Student: The target is a bacterial GIY-YIG nuclease family protein.

Target sequence: MVPCSPSVRPVRLDCVHRCCDRVFQVSDKYYVYILRAIGDPDRTYMGLTTDVDRRIAEHNSGSQMHTKRYVPWELLTYVVFSEKRKATDFEKYLKSSSGRAFMKKRLL

Starting minibinder: DEEWLYIEVTLRIGGIEIIIGMNRRFPRRRRRRRRRRRRRIITAIIAIARAPFSLLMEENPGEEAEEEAEELVARVERQAERKLEEEEG

Folding the sequences together gives this model.
């Protein structure tokens, strides 16, 4: 979910090692995402989903046990993989001691 | 008032596509620091790209990912500079 604000100026950069323009054909996108509680900036949540917009809406609905206390949440960072194993490996890394340090240093 | 800086980068490395998006808010009063903040976000995106290589590399962890990340950083920086010049022109 991209926030809408009168002052927002999105910048999109395409960095390709080769000119492979096209999108995923048959596989879904696998999102590893990080949310921040708007009212408590030290509170973050990380998850994996195939539909990040739906999942954020679920968190913000107040129906999710682990996140309902700090609603509302905003999307800080997402990383999308075309292969599920890469997404799950990245999520697993971010939950490790070294991955949490990386996340705090680079992704927050 | 706050400004949003939204950056989305697509990385295509070895037939693998990774899309990285970041949203950051900052106080509007800091116009001159916009370039610095943009560079910090780009650096974080490149670090993310390197992290998957370190975790997923089979034979040469670290070295190959760092070389590719350095090439990507240079490419991203050139693209960002070009876009900044377009906005000023």
């Amino acid at each position: 979910m991209v926030p809408c604000s009168p002052s927002v100026r999105p910048v999109r950069l395409d960095c390709v090692h080769r000119c492979c323009d096209r999108v995923f054909q048959v596989s879904d996108k696998y999102y590893v995402y990080i949310l921040r509680a708007i009212g408590d900036p030290d509170r973050t949540y990380m998850g994996l989903t195939t539909d990040v917009d739906r999942r954020i809406a679920e968190h913000n609905s107040g129906s999710q046990m682990h996140t309902k206390r700090y609603v509302p949440w905003e999307l800080l960072t997402y990383v999308v993989f075309s292969e599920k194993r890469k997404a799950t490996d990245f999520e697993k890394y971010l939950k490790s001691s070294s991955g949490r340090a990386f996340m705090k240093k680079r992704l927050l | 008032d706050e400004e949003w800086l939204y950056i989305e980068v697509t990385l295509r490395i070895g037939g693998i596509e990774i899309i990285i998006g970041m949203n950051r808010r900052f106080p509007r009063r800091r116009r001159r620091r916009r370039r610095r903040r943009r560079r910090r976000i780009i650096t974080a995106i490149i670090a993310i790209a390197r992290a998957p290589f370190s975790l997923l590399m089979e034979e040469n962890p670290g070295e190959e990912a760092e070389e590719e990340a350095e090439e990507l950083v240079a490419r991203v920086e050139r693209q960002a500079e070009r876009k900044l010049e377009e906005e000023e022109g």

Tutor: Every structure and outcome here is computed, not measured.

Student: The first step is E2H. The binder's Glu2, in its first strand, makes no consistent contact with the target. What does histidine do there?

Tutor: It ranks about the same, so the starting design remains the running best. His2 finds no partner either. Elsewhere, binder Ile20 loses touch with target Val79, Ile48 with target Phe102, and Arg25 with target Glu74, at no apparent cost.

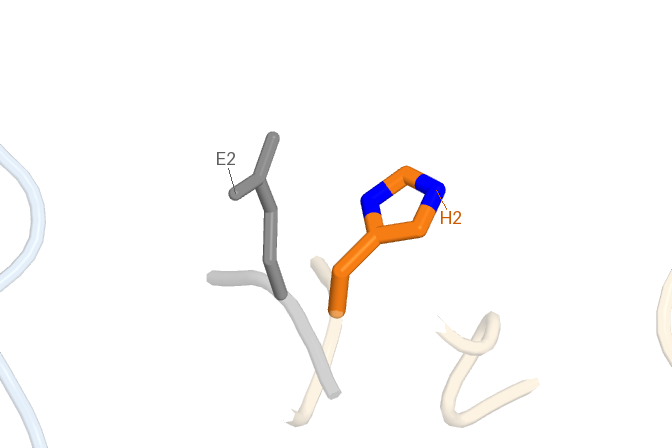
E2H, with no target residue near enough to draw; close-ups show the old side chain in gray, the new one in orange and target residues in blue. Only one of the repeated predictions is pictured each time, with dashes for its possible hydrogen bonds; the text counts only contacts that most of the models share.

Student: Next is R25M, in the second strand, where the binder's Arg25 forms a salt bridge with target Glu74.

Tutor: This ranks worse and is dropped. The variant cannot be placed reliably on the target, so there are no new contacts to read. Methionine cannot pair with a carboxylate, which may matter, but that bridge also vanished with E2H without harm, so it is probably only part of the explanation.

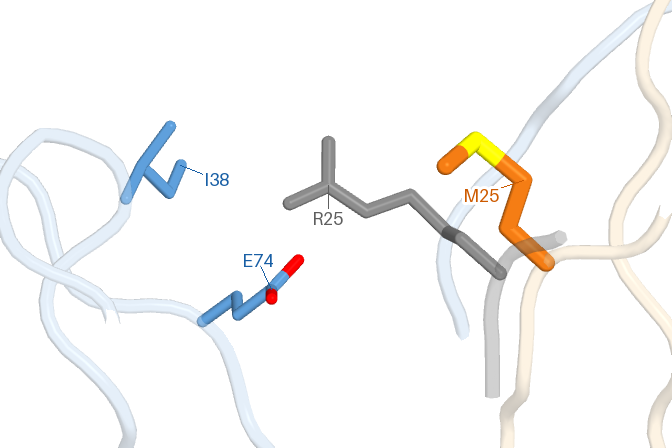
R25M laid onto the earlier design's pose, with target Ile38 and Glu74.

Student: What about R12S? In the first strand, binder Arg12 makes backbone hydrogen bonds with target Cys15 and His17 and lies against Val16 and Cys20.

Tutor: The ranking holds level, and arginine stays. Ser12 only rests against target His17, and binder Thr10 also loses its backbone bonds to target Leu13 and Cys15. That so much pairing can go suggests that this stretch contributes little to predicted binding.

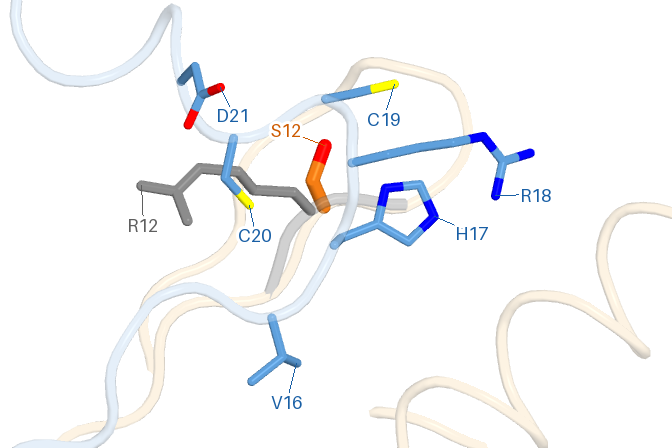
R12S among target residues Val16 through Asp21.

Student: Then I20M. The binder's Ile20, in the second strand, sits against target Val79.

Tutor: Methionine ranks worse and is not kept. No trustworthy arrangement of the complex emerges. Isoleucine branches close to the backbone and favors strands, so a more flexible methionine may support this strand less well. The Val79 contact alone does not explain the result, since E2H lost it too.

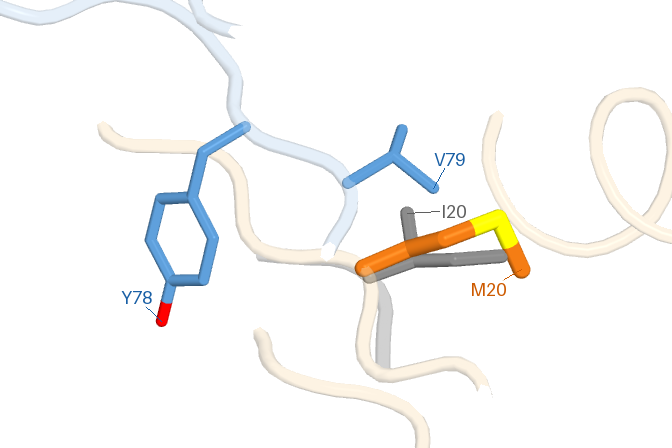
I20M beside target Tyr78 and Val79.

Student: I16E puts a charge into the same strand, where binder Ile16 leans on target Lys86. How does it fare?

Tutor: It ranks better and becomes the running best. Glu16 forms a salt bridge with Lys86 and a hydrogen bond with target Ser82, although it also comes near the like charge of target Glu83. A carboxylate probably suits this polar patch better than a hydrocarbon, enough to outweigh that repulsion. In the second helix, binder Gln79 trades a hydrogen bond to the backbone of target Asp14 for contact with Leu13.

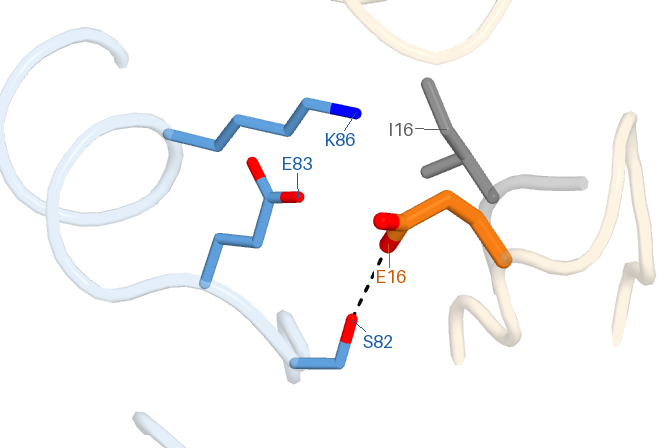
I16E with target Ser82, Glu83 and Lys86.

Student: Now L55M, in the first helix. Binder Leu55 touched target Tyr93 in the starting design, but has no regular partner in the running best.

Tutor: There is no real difference in rank, so leucine remains. Met55 does not settle against the target either, and exchanging hydrophobic side chains that are out of contact would be expected to do little.

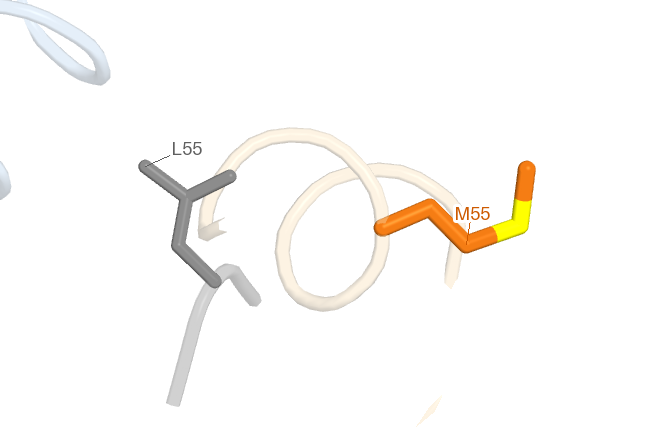
L55M, with the old binder laid onto the new pose and no target residue in drawing range.

Student: The next step is Y6H/N23V. Binder Tyr6, in the first strand, lies against target Val8, Pro10 and Tyr78, hydrogen-bonds to Tyr78 and pairs backbones with Val11. Binder Asn23, in the second strand, pairs backbones with target Leu76.

Tutor: Together they rank better, and both enter the running best. His6 keeps only the hydrogen bond to Tyr78, Val23 keeps the pairing with Leu76, and binder Trp4 loses a contact with target Glu74. The thinner set of contacts does not explain the gain. Valine favors strands more than asparagine does and may steady the pairing, but neither edit appears alone, so neither can take the credit.

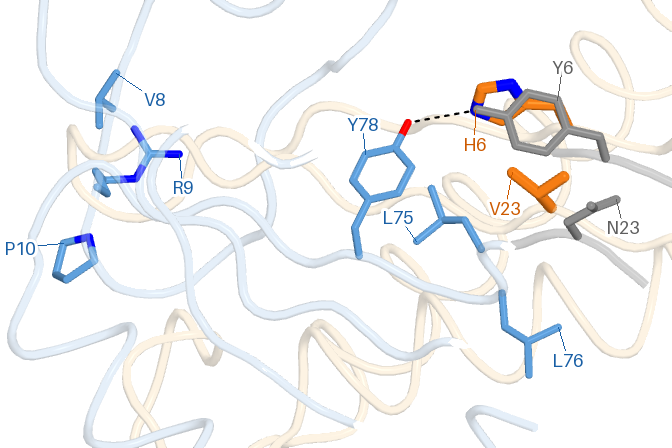
Y6H/N23V with target Val8, Arg9, Pro10, Leu75, Leu76 and Tyr78.

Student: And M57A? The binder's Met57 is in the loop after the first helix and has no lasting hold on the target.

Tutor: It ties with the running best and is set aside. The binder shifts on the target, Ala57 just grazes target Arg85 and Lys86, and binder Thr10 picks up target His17. The long methionine side chain seems dispensable.

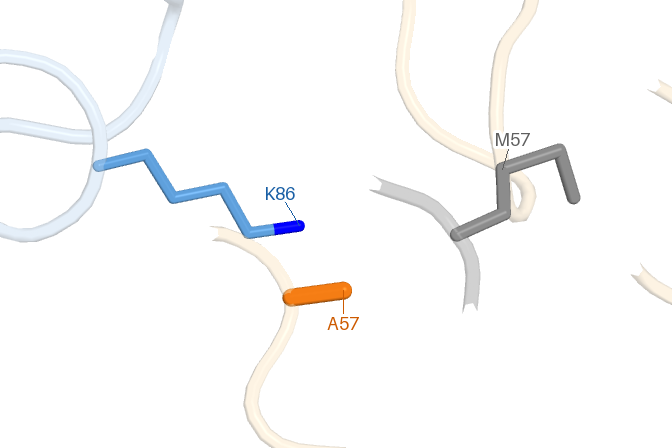
M57A near target Lys86, with the old binder laid onto the new pose.

Student: P52L changes the first helix. In the running best, binder Pro52 rests against target Tyr93.

Tutor: Leucine ranks far better and is carried forward. The binder repositions, and Leu52 nestles against target Val79, Phe81 and Phe90. Binder Glu16 gains hydrogen bonds to the backbones of target Ser82 and Glu83 and now lies against Glu83, while Ile20 and Ile48 let go of target Val79 and Phe102.

Leucine probably fills this hydrophobic patch more completely than the short proline ring. It also restores the backbone NH that proline lacks, which may steady the helix.

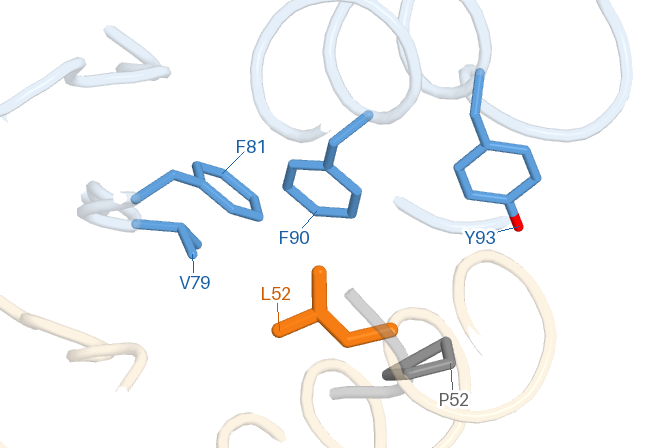
P52L with target Val79, Phe81, Phe90 and Tyr93.

Student: What happens with L56F/M57A? Binder Leu56, at the end of the first helix, touches target Lys86, while Met57 still has no fixed partner.

Tutor: The pair ranks about even and is not adopted. Phe56 spreads across target Phe81, Lys86, Asp89 and Phe90, Ala57 stays clear, and binder Leu55 loses target Asp89. The ring may partly take over surface that its neighbor already covered.

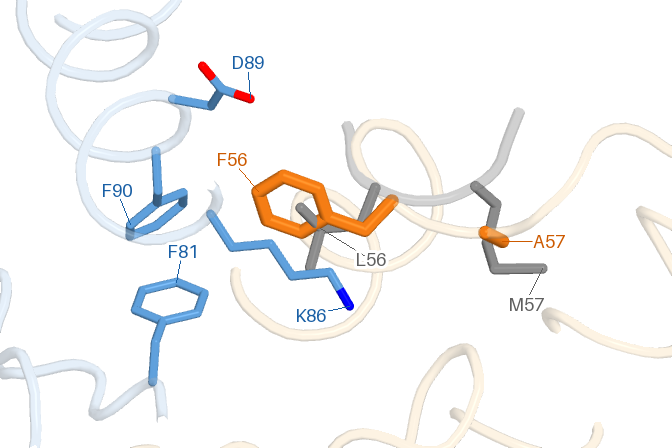
L56F/M57A with target Phe81, Lys86, Asp89 and Phe90.

Student: Next, I19P in the second strand. Binder Ile19 lies against target Val80 and pairs with it backbone to backbone.

Tutor: That ranks far worse, and isoleucine stays. The prediction gives no dependable binding arrangement. Proline cannot donate a backbone hydrogen bond, and its ring restricts the chain, so it likely disrupts the pairing with the target's strand. The side-chain contact with Val80 may suffer as well.

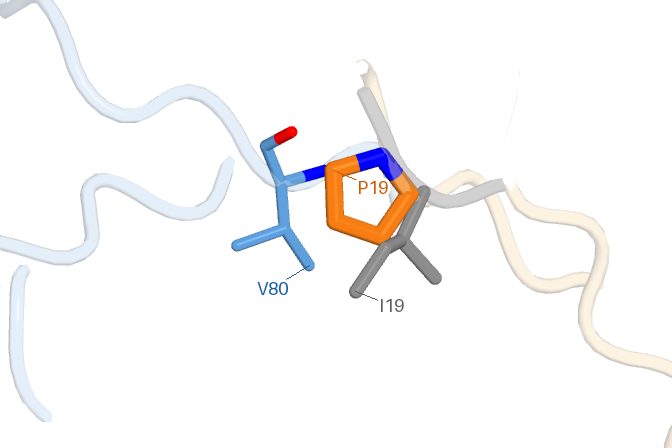
I19P laid onto the earlier design's pose, beside target Val80.

Student: R28K is in the loop following that strand, where binder Arg28 does not regularly meet the target.

Tutor: The rank is essentially unchanged, as is the running best. Lys28 keeps the positive charge and likewise stays off the target, so the interface has little reason to respond.

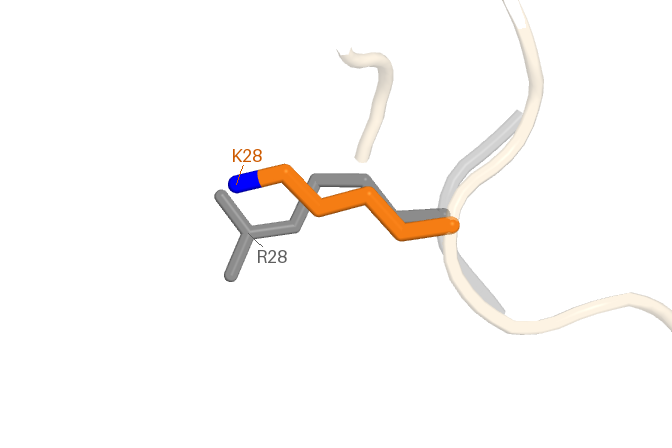
R28K, with no target residue close enough to show.

Student: How about E17A? The binder's Glu17, in the second strand, only brushes target Val80.

Tutor: Alanine comes out level and is not taken up. It brushes Val80 too, suggesting that the carboxylate adds little. The salt bridge from binder Arg25 to target Glu74 again disappears without a penalty.

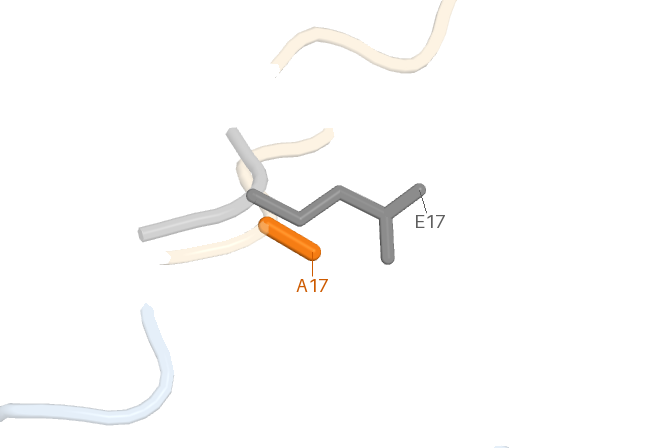
E17A, with no target residue drawn.

Student: Now L56F by itself, replacing the binder leucine that touches target Lys86.

Tutor: It ranks neither better nor worse, so Leu56 stays. Phe56 reaches target Phe81, Lys86 and Asp89. The backbone of binder Ile13 gains a hydrogen bond to Lys86, and Arg40 gains one to the backbone of target Leu108. However, binder Glu16 no longer lies against Lys86, and Leu55 leaves Asp89. Gains and losses may cancel.

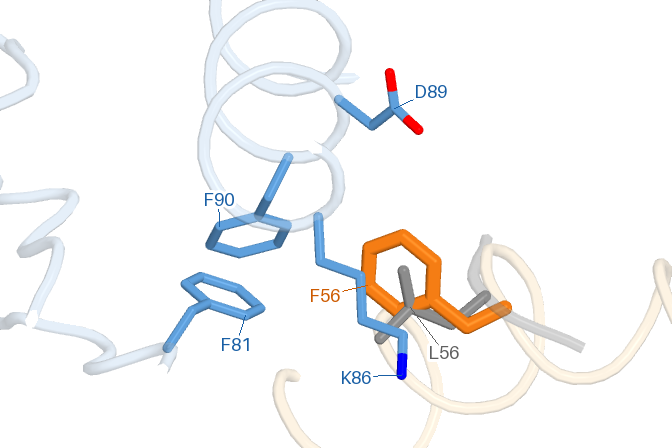
L56F with target Phe81, Lys86, Asp89 and Phe90.

Student: L55M comes up again, but in the current running best binder Leu55 sits against target Asp89 and Phe90.

Tutor: Once more the ranking hardly moves, and the edit is left behind. Met55 touches the same residues. Binder Ile48 regains target Phe102, while Glu16 stops lying against target Glu83. Either hydrophobic side chain appears able to cover this spot.

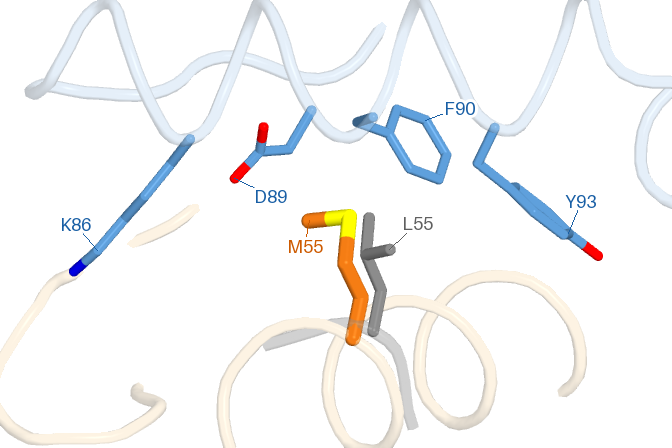
L55M with target Lys86, Asp89, Phe90 and Tyr93.

Student: And A44G/L55M? Both are in the first helix, where binder Ala44 skims target Arg106 and Leu107, and Leu55 meets Asp89 and Phe90.

Tutor: This is another draw, so neither is kept. Gly44 and Met55 retain those same contacts. Binder Arg40 bonds to the backbone of target Leu108, while Glu16 loses both its backbone bond to target Glu83 and its packing there. Glycine usually weakens a helix, but no cost shows in this combination.

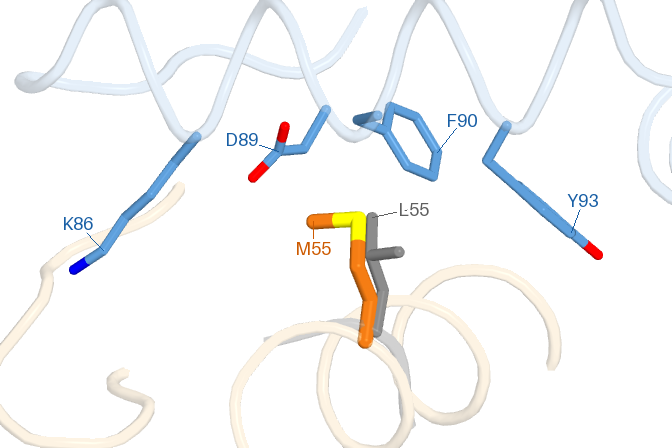
The L55M edit of A44G/L55M, with target Lys86, Asp89, Phe90 and Tyr93.

Student: L55M/L56F changes neighbors: binder Leu55, against target Asp89 and Phe90, and Leu56, against Lys86.

Tutor: They rank on a par with the running best, which keeps both leucines. Met55 adds target Tyr93, and Phe56 adds Phe81 and Asp89, while binder Glu16 loses its packing against Lys86. As with the separate edits, more reach at this end of the helix brings no predicted advantage.

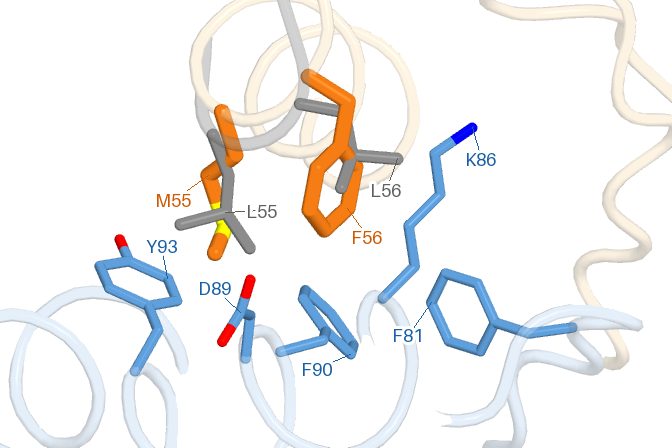
L55M/L56F with target Phe81, Lys86, Asp89, Phe90 and Tyr93.

Student: What does A51V do? Binder Ala51, also in the first helix, touches target Phe102.

Tutor: It leaves the rank much where it was, and alanine is retained. Val51 contacts target Phe90 and Tyr93 as well as Phe102, and binder Ile48 returns to Phe102. There seems to be room for valine, though its poorer fit to a helical backbone may offset the added contact.

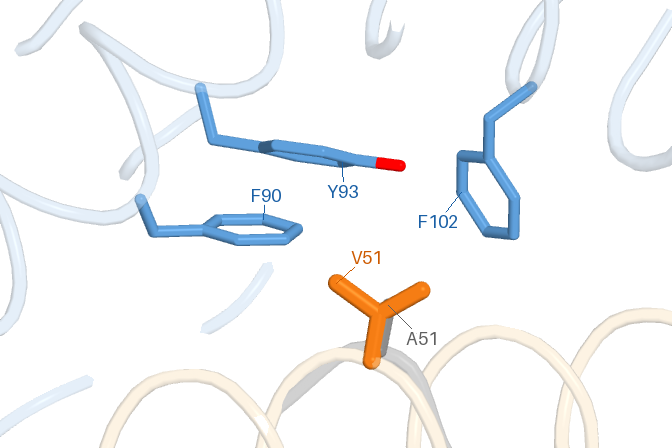
A51V with target Phe90, Tyr93 and Phe102.

Student: Then E70R reverses a charge in the second helix, where binder Glu70 makes no sustained contact with the target.

Tutor: The two rank alike, and the edit is not kept. Arg70 also stays off the target, which probably explains why its charge matters so little. Binder Arg40 again bonds to the backbone of target Leu108, a contact that keeps appearing without improving the rank.

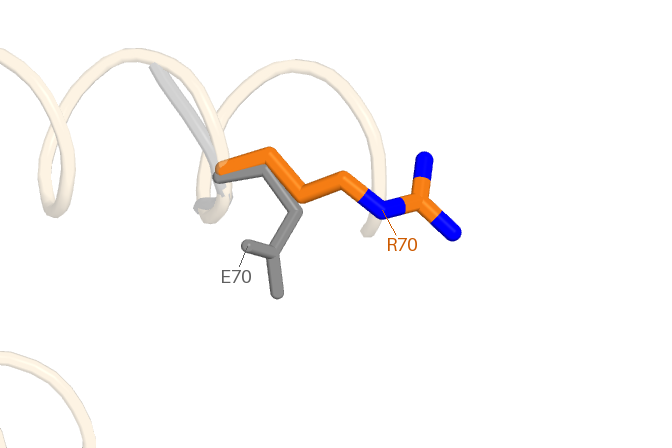
E70R, with no target residue near enough to appear.

Student: Which design is best overall?

Tutor: The one carrying I16E, Y6H/N23V and P52L. It ranks far better than the start, and its interface is predicted with confidence.

Final sequence: DEEWLHIEVTLRIGGEEIIIGMVRRFPRRRRRRRRRRRRRIITAIIAIARALFSLLMEENPGEEAEEEAEELVARVERQAERKLEEEEG

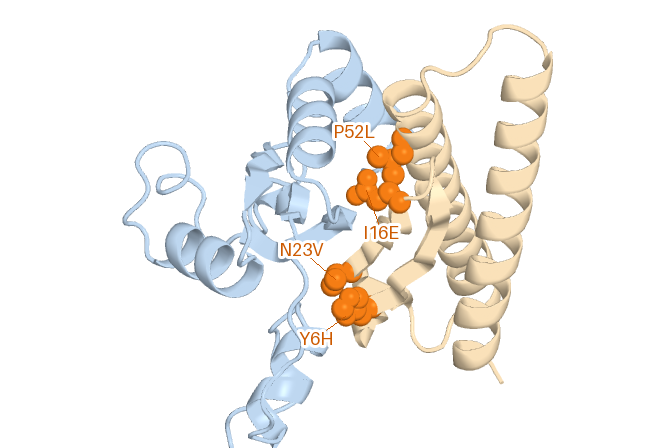
The whole final complex, with the target in pale blue, the binder in pale orange and side chains that differ from the start as orange spheres.

Student: So what does this target want from a binder?

Tutor: The predictions favor a strand paired along the target's own, with a helix covering the hydrophobic surface beside it. Binder Ile19, Gly21 and Val23 pair backbones with target Val80, Tyr78 and Leu76. Arg24 hydrogen-bonds to target Thr77 and the backbones of Leu76 and Leu107, while His6 and Glu8 from the first strand bond to Tyr78.

At one end of the paired strand, the predictions favor an acidic side chain at binder position 16, facing target Ser82 and Lys86. At the other, they prefer arginine to methionine at position 25, near target Glu74.

In the helix, they favor leucine at position 52, against target Val79, Phe81 and Phe90. Around it, binder Ala47 and Ala51 meet target Phe102, Ile48 meets Leu107, and Leu55 and Leu56 cover Asp89, Phe90 and Lys86. The substitutions tried at 51, 55 and 56 are tolerated without gain, as are those away from the interface, so extra contacts alone are a poor guide.

The predictions argue against methionine at 20 or 25, and most strongly against proline, whether at 19 in the paired strand or at 52 in the helix.